# Fitting a helical minibinder to archaeal RepA

The site on the archaeal replication protein RepA poses a problem of mixed chemistry. A helix displaying aliphatic side chains and tyrosines lies beside strands and loops, with arginines among the greasy groups. A binder has to cover nonpolar surface while leaving charges and hydrogen-bonding groups with either a partner or access to water.

Target sequence: MPRRMTAKVVRLNEIHTATRVAVIGAIIHKDDDKITIDDGTGPVDVMLSQDVPYEVKDVVRVIGRAYGSTIEAEIVQDANGINTDLYKRALGIIQTYHEY

Starting minibinder, 85 residues: SIKEIKRRFRRFLREERSKFKEILESNGFSEFPEDDFNEDSEEDLLELLIMAVAASNKEENRKQAKDYLEILEEFEEEMKREREQ

Structure prediction before any mutation:
Amino acid sequence: MPRRMTAKVVRLNEIHTATRVAVIGAIIHKDDDKITIDDGTGPVDVMLSQDVPYEVKDVVRVIGRAYGSTIEAEIVQDANGINTDLYKRALGIIQTYHEY
Amino acid sequence: SIKEIKRRFRRFLREERSKFKEILESNGFSEFPEDDFNEDSEEDLLELLIMAVAASNKEENRKQAKDYLEILEEFEEEMKREREQ
């Protein structure tokens, strides 16, 4: 039975490691049909199917399909309430889980 | 062994899954990858934990988020120690 691909939680420089990814980053540029986000390892372009109510400097969570160094967004949501230092710390620890 | 440490951590993820979701929903995060969460998607559980640790804006969630971070840090230390010995 085909199952929908699970999104892998990655840093922006690691989106090439999965087909569907979950990322968090700050918007550093916004156009009509894309935003560019950065988490310190980016930047990455996020292609939008519809406008988002976020602007440059907002932090967003993005779920989508990765194509090279671009994400085709399925979900874009406000993540300004996320403590990005804690997020990065937790993600780094999870990398140990995957590496060992 | 590394395998035993990972097994305990995976059990912890599954046991706490509902609490992770509760914390995230109380912080406004309700859209996560769908449907088959109950089918042991390790990546979904890991994302829930990461987000639960980082979603500590509500006072009521800060204590729990701190506890989860401590569990994560202990897991990391156990893994590193086991590998180095």

The binder had three helices. Its helix 2 lay against the target's Tyr87, Ala90, Leu91 and Ile94, while helices 1 and 3 flanked the target's Tyr97 and Tyr100. All structures and binding effects described here were computed, and none was measured in an experiment. Each mutant was made from the running best, initially the starting design, and compared with it. Mutations always refer to the binder.

## Mutant 1: E31P, E76D

E31P with E76D was predicted to weaken binding. In helix 3, binder Glu76 had formed a salt bridge with target Arg89. Aspartate, one carbon shorter, kept the contact with target Ile93 but traded that bridge for a hydrogen bond to target Thr96. Loop position 31 only grazed the target before and after. The lost charge pair may have mattered, as may a hydrogen bond that disappeared between binder Arg10 and target Tyr97.

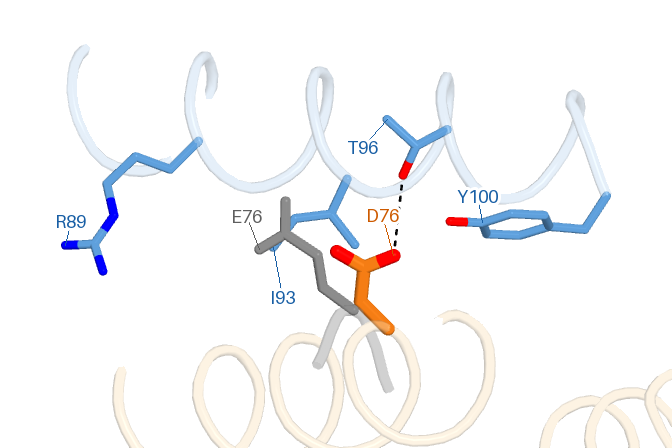
E76D near Arg89, Ile93, Thr96 and Tyr100, with the old side chain gray, the new one orange and target residues blue. These views use one predicted model apiece and draw its polar contacts as dashes; only those that persist from model to model count as bonds in the text.

## Mutant 2: L69A, F75S, R83M

Combining L69A, F75S and R83M in helix 3 gave a large predicted loss. Binder Phe75 had rested against target Tyr97, and serine made no lasting contact. Ala69 gave up leucine's faint touch on target Leu86 and Arg89, while Met83 still met target Tyr100. Removing two large hydrophobic side chains probably stripped support from both the interface and the binder's own core.

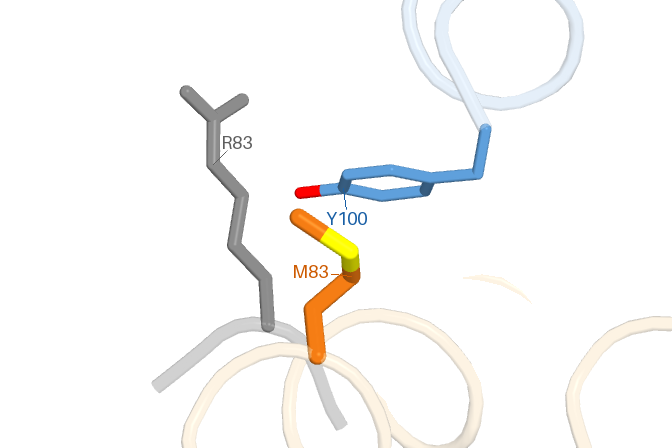
R83M beside target Tyr100.

## Mutant 3: E42S, M51F, L72A

Predicted binding was reduced by E42S, M51F and L72A. In helix 2, Ser42 still touched target Tyr97 but lacked glutamate's hydrogen bond to it. Phe51 kept methionine's contacts with target Ile24, Arg61 and Tyr87, though not Ile82. In helix 3, Leu72 had covered target Ala90 and Ile93, whereas alanine only brushed Ile93. Each mutation surrendered something, so the cost may have been shared.

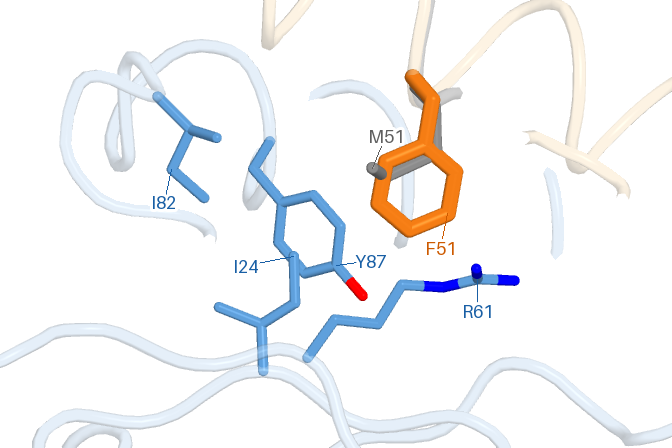
M51F among target Ile24, Arg61, Ile82 and Tyr87.

## Mutant 4: F29W, E43K

F29W and E43K together were predicted to impair binding. In the binder's loop, Trp29 retained phenylalanine's packing against target Ala79 and Ile82 and added a hydrogen bond to the backbone of target Asp78. Lys43, in helix 2, lost glutamate's hydrogen bond to target His98 and leaned on target Thr6 instead. Placing a positive charge near the target's basic N-terminal segment may have outweighed anything the indole offered.

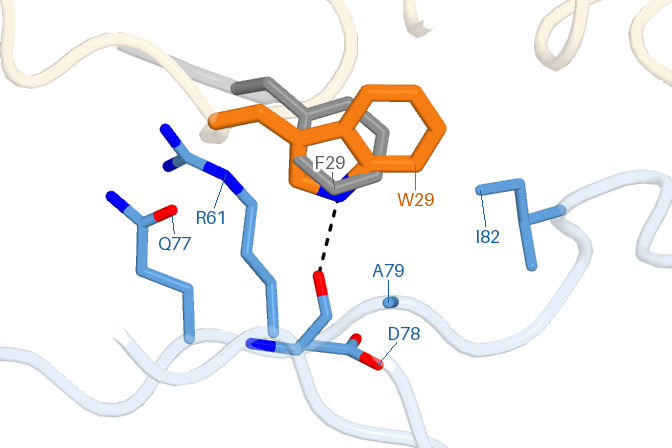
F29W with target Arg61, Gln77, Asp78, Ala79 and Ile82.

## Mutant 5: F32Y, E47L, M51Q

With F32Y, E47L and M51Q, predicted binding fell sharply. Binder Glu47 had paired with target Arg61, while leucine offered only nonpolar contact with target Val9 and Ala22. Gln51 hydrogen-bonded to that arginine but abandoned target Ile24, Ile82 and Tyr87. Tyr32 lay against the arginine as phenylalanine had. A neutral amide was probably a poor replacement for a carboxylate as the arginine's partner.

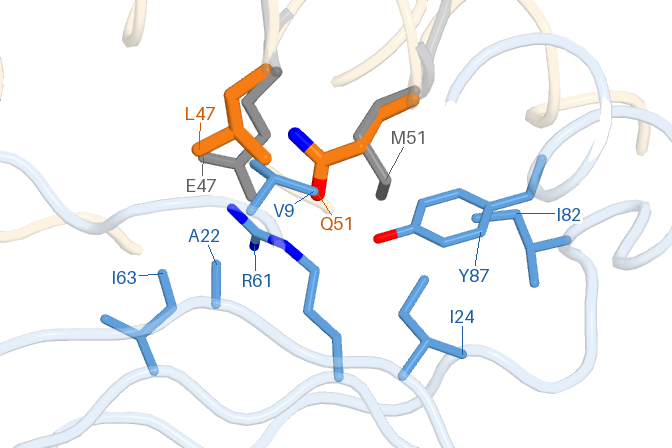
E47L and M51Q near target Val9, Ile24, Arg61 and Tyr87.

## Mutant 6: E31Q, E47F, L72F

The set E31Q, E47F and L72F produced a predicted loss. Phe47 packed against target Val9 and Arg61 but could not form the salt bridge. Gln31 gained a backbone hydrogen bond to target Gln77, and Phe72 extended leucine's coverage to target Ile94. Elsewhere, binder Phe9 left target Tyr97, and binder Met51 left target Arg61 and Ile82. The added bulk seems to have redistributed packing without making up for the missing charge.

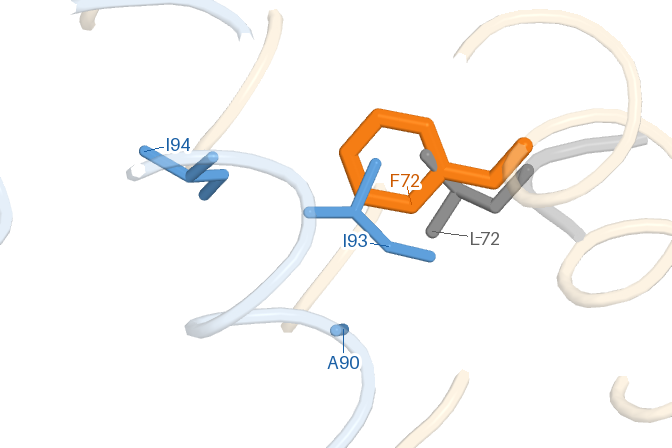
L72F beside target Ala90, Ile93 and Ile94.

## Mutant 7: F9L, E34L, V53A

F9L, E34L and V53A were predicted to weaken binding greatly. Leu9, in helix 1, still reached target Tyr97, and loop position 34 had no lasting contact either way. In helix 2, Ala53 lost valine's contact with target Ala90. Binder Arg10 and Phe75 also lost their interactions with target Tyr97, and binder Leu72 left target Ala90. This suggests that smaller side chains loosened the cluster around the target helix.

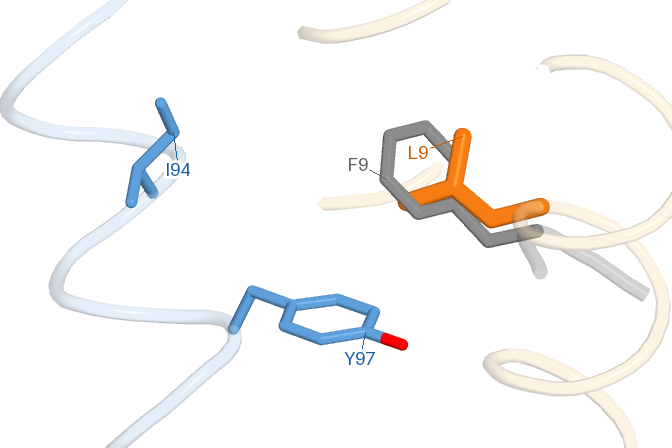
F9L next to target Ile94 and Tyr97.

## Mutant 8: F32E, K80M

Predicted binding was essentially unchanged by F32E and K80M, and the running best stayed. Loop residue Phe32 had rested on target Arg61, whereas glutamate merely skimmed target Ile75. In helix 3, Met80 dropped lysine's marginal contact with target Tyr100. Neither original contact appeared essential here, although opposing effects could have cancelled.

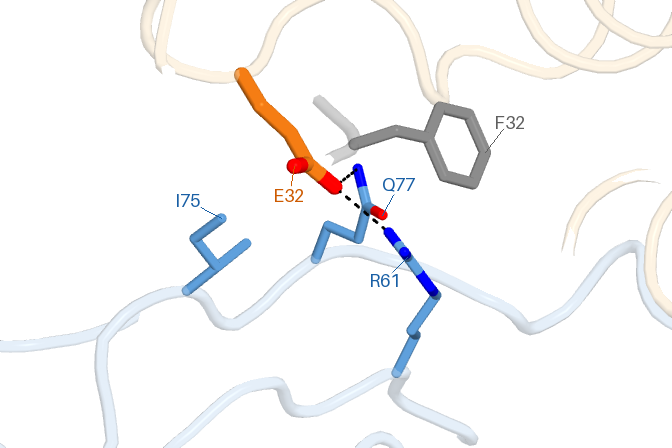
F32E near target Arg61, Ile75 and Gln77, with the old binder superimposed on the new pose.

## Mutant 9: M51L, R83K

M51L with R83K was predicted to strengthen binding, and this became the running best. Binder Met51 had touched target Ile24, Arg61, Ile82 and Tyr87, but leucine kept only Tyr87. Lys83 preserved arginine's positive charge and its packing against target Tyr100. These contacts do not explain the gain. Leucine suits helices and has less flexibility to lose on binding than methionine, which may have helped, but neither mutation was tested alone.

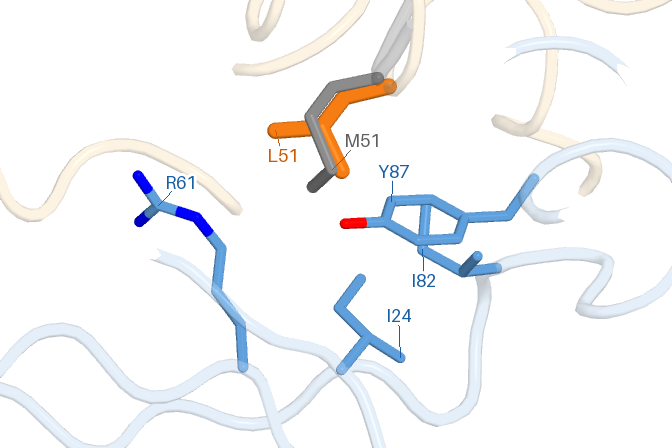
M51L with target Ile24, Arg61, Ile82 and Tyr87.

## Mutant 10: E47D, I50Q

Introducing E47D and I50Q reduced predicted binding. Asp47 kept the negative charge but no longer bridged to target Arg61, suggesting that reach matters too. In the middle of helix 2, Gln50 retained isoleucine's contacts with target Tyr87, Ala90, Leu91 and Ile94 and hydrogen-bonded to the backbone of that tyrosine. One bond may not have repaid the cost of pulling an amide out of water into such greasy surroundings.

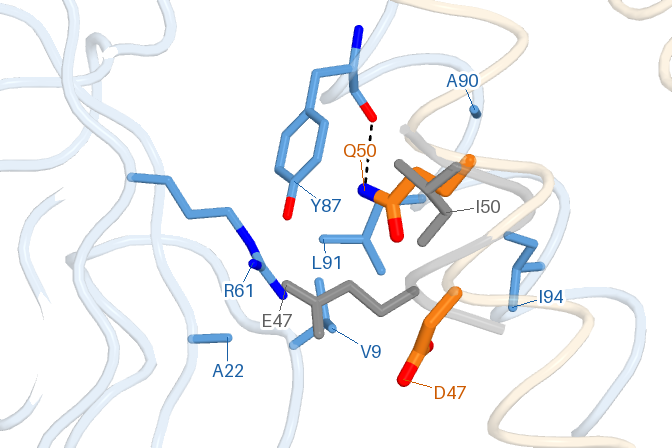
I50Q and E47D near target Val9, Arg61, Tyr87, Leu91 and Ile94.

## Mutant 11: E47A, L51H

A large predicted loss followed E47A and L51H. Ala47 lost the salt bridge and scarcely reached target Val9. His51 exchanged leucine's contact with target Tyr87 for packing against target Val9 and Arg61, with a hydrogen bond to the arginine. As in mutant 5, a polar residue at 51 apparently could not stand in for the acid at 47.

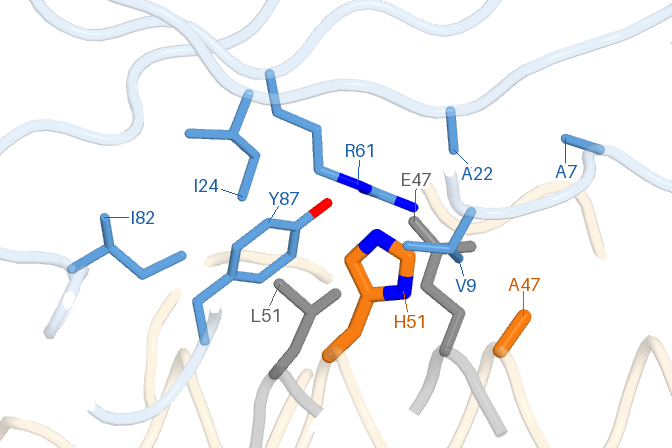
L51H and E47A among target Val9, Ile24, Arg61 and Tyr87.

## Mutant 12: A54N, L69Y

A54N and L69Y were predicted to impair binding severely. Near the end of helix 2, Ala54 had nestled against target Ile82, Leu86 and Tyr87, with a backbone-to-backbone hydrogen bond to target Asn83. Asparagine kept the packing but bonded to the backbone of target Tyr87 instead. Tyr69 made fuller contact with target Leu86 and Arg89 than leucine had. Binder Leu51 and Val53 lost their packing, so the larger residues may have wedged helix 2 out of place.

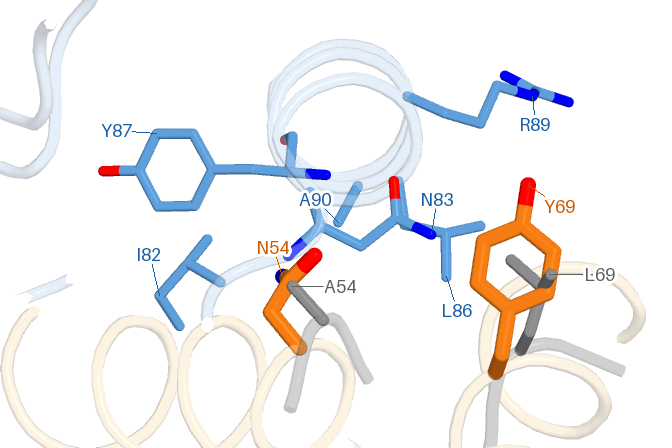
A54N and L69Y near target Ile82, Asn83, Leu86, Tyr87 and Arg89.

## Mutant 13: E31D, E73S

For E31D with E73S, predicted binding was reduced. Asp31 replaced glutamate's packing against target Gln77 with a backbone hydrogen bond. In helix 3, Ser73 lost the salt bridge to target Arg89. Binder Glu34 picked up a bridge to target Arg61, but the result hints that this did not make up for the loss of an acid beside the other arginine.

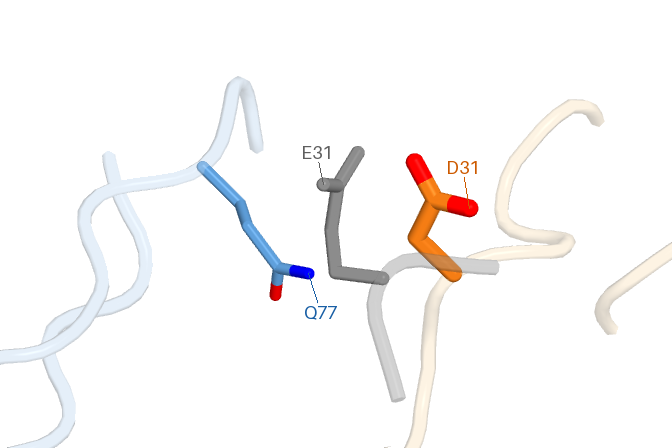
E31D beside target Gln77.

## Mutant 14: I50K, A55L, K83W

Together, I50K, A55L and K83W gave a steep predicted loss. Lys50 occupied isoleucine's place among target Tyr87, Ala90, Leu91 and Ile94. Leu55 firmed up alanine's light contact with target Ile82, and Trp83 stayed against target Tyr100. Burying a charge in a hydrophobic patch is the likeliest cause, consistent with the glutamine in mutant 10. The same neighbors can be touched with very different chemistry.

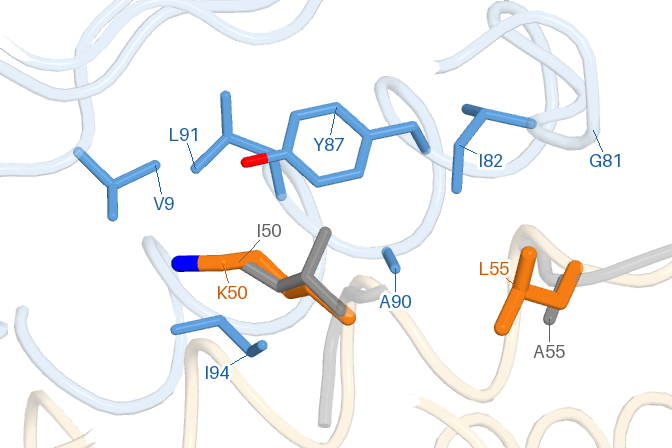
I50K and A55L near target Ile82, Tyr87, Ala90, Leu91 and Ile94.

## Mutant 15: P33I, S56A, N61T

P33I, S56A and N61T brought a predicted gain and were carried forward. None of the new side chains contacted the target steadily, and of the old ones only Ser56 had grazed it, at Gly81 and Asn83. Nearby, binder Phe29 gained contact with target Gly81, and binder Glu31 and Phe32 made new interactions with target Gln77, though some helix 2 contacts were lost. Removing the proline may have let the loop settle differently, but any such effect was indirect.

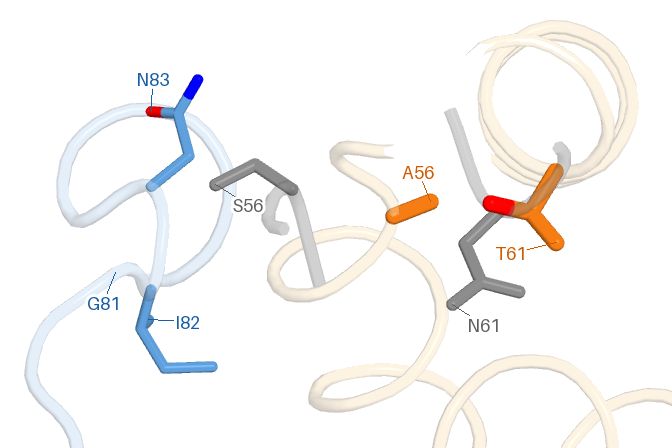
S56A and N61T with target Gly81, Ile82 and Asn83.

## Mutant 16: R17A, E25R, Q64L

R17A, E25R and Q64L left predicted binding about the same and were not kept. Positions 17 and 25 in helix 1 and 64 in helix 3 had no lasting target contact before or after. They probably lay far enough from the interface to tolerate changes in charge.

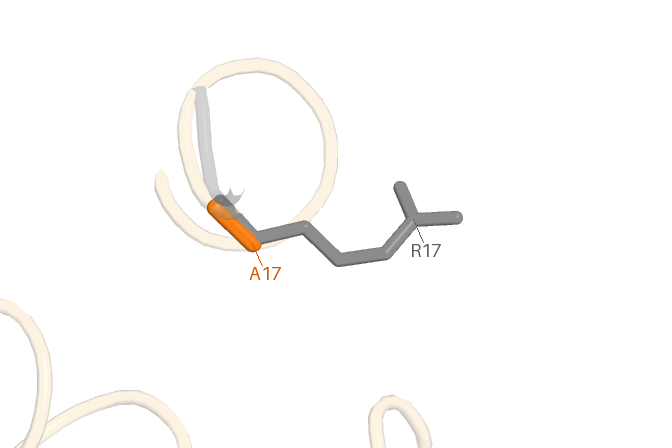
R17A, with no target residue close enough to be drawn.

## Mutant 17: R10V, E47I, A54E

Predicted binding was greatly reduced with R10V, E47I and A54E. Val10 lost arginine's hydrogen bond to target Tyr97, and Ile47 kept contact with target Val9 but lost the bridge to target Arg61. Glu54 preserved alanine's backbone bond to target Asn83 and its packing on target Tyr87, but brought a larger, charged group into a snug spot. All three could have contributed.

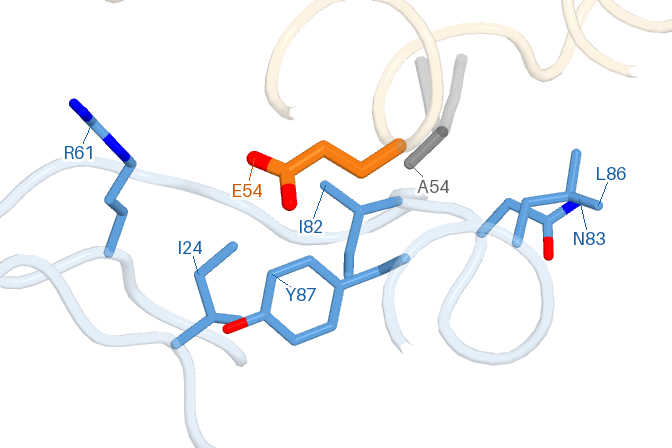
A54E near target Ile82, Asn83, Leu86 and Tyr87.

## Mutant 18: F20M, L49I, E70R

F20M, L49I and E70R were predicted to improve binding and gave a new running best. Met20 in helix 1 and Arg70 in helix 3 made no steady target contact, like the residues they replaced, and Ile49 in helix 2 only began to graze target Ile94. Elsewhere, binder Arg10, Val53 and Ala54 gained packing against target Tyr97, Ala90 and Leu86, respectively, while a few polar contacts disappeared. Repacking within the binder may have seated its helices better.

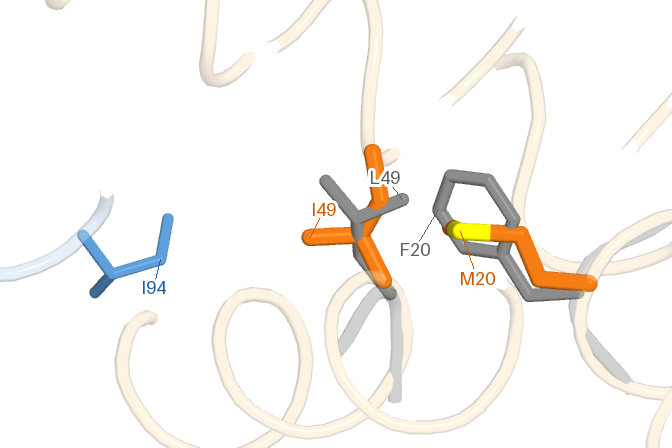
L49I and F20M, with target Ile94.

## What this target wants from a binder

Mutant 18 was the best design overall. It carried F20M, P33I, L49I, M51L, S56A, N61T, E70R and R83K, with a confidently modelled interface and a large predicted gain over the start.

Final sequence: SIKEIKRRFRRFLREERSKMKEILESNGFSEFIEDDFNEDSEEDLLELIILAVAAANKEETRKQAKDYLRILEEFEEEMKREKEQ

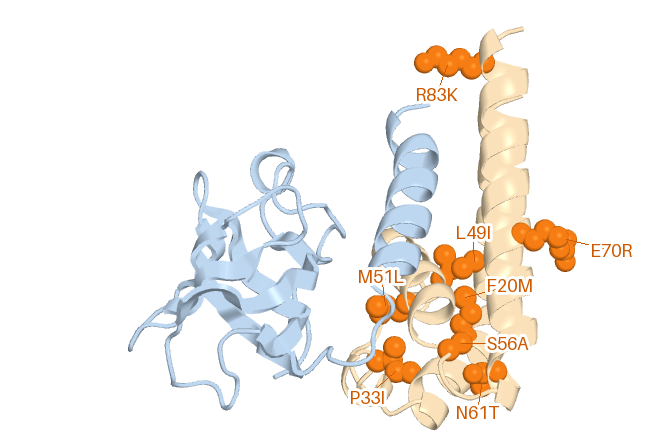
The final complex, with the target pale blue, the binder pale orange and side chains that differ from the start as orange spheres.

Because mutations came in groups, the preferences at individual positions are inferences. The predictions favor a hydrophobic face on binder helix 2, with Ile50 among the target's Tyr87, Ala90, Leu91 and Ile94, supported by binder Leu46, Leu51 and Val53. A small Ala54 suits the close backbone approach to target Asn83, and Leu72 in helix 3 covers target Ala90 and Ile93.

Around target Tyr97, they favor aromatic packing from binder Phe9 and Phe75 and hydrogen bonds from binder Arg10 and Glu42. At the edges, they favor glutamates: binder Glu47 for target Arg61, Glu73 for target Arg89 and Glu43 for target His98. All five replacements of Glu47, even aspartate, occurred in mutants with weaker predicted binding.

The predictions argue against polar or charged groups at binder position 50, larger polar residues at 54, and shrinking the hydrophobic side chains that face the target helix. Extra bulk or a new hydrogen bond was no guarantee of a predicted gain. The changes they favored kept the central hydrophobic face and the glutamates in place, making conservative swaps at the interface or adjusting the scaffold behind it.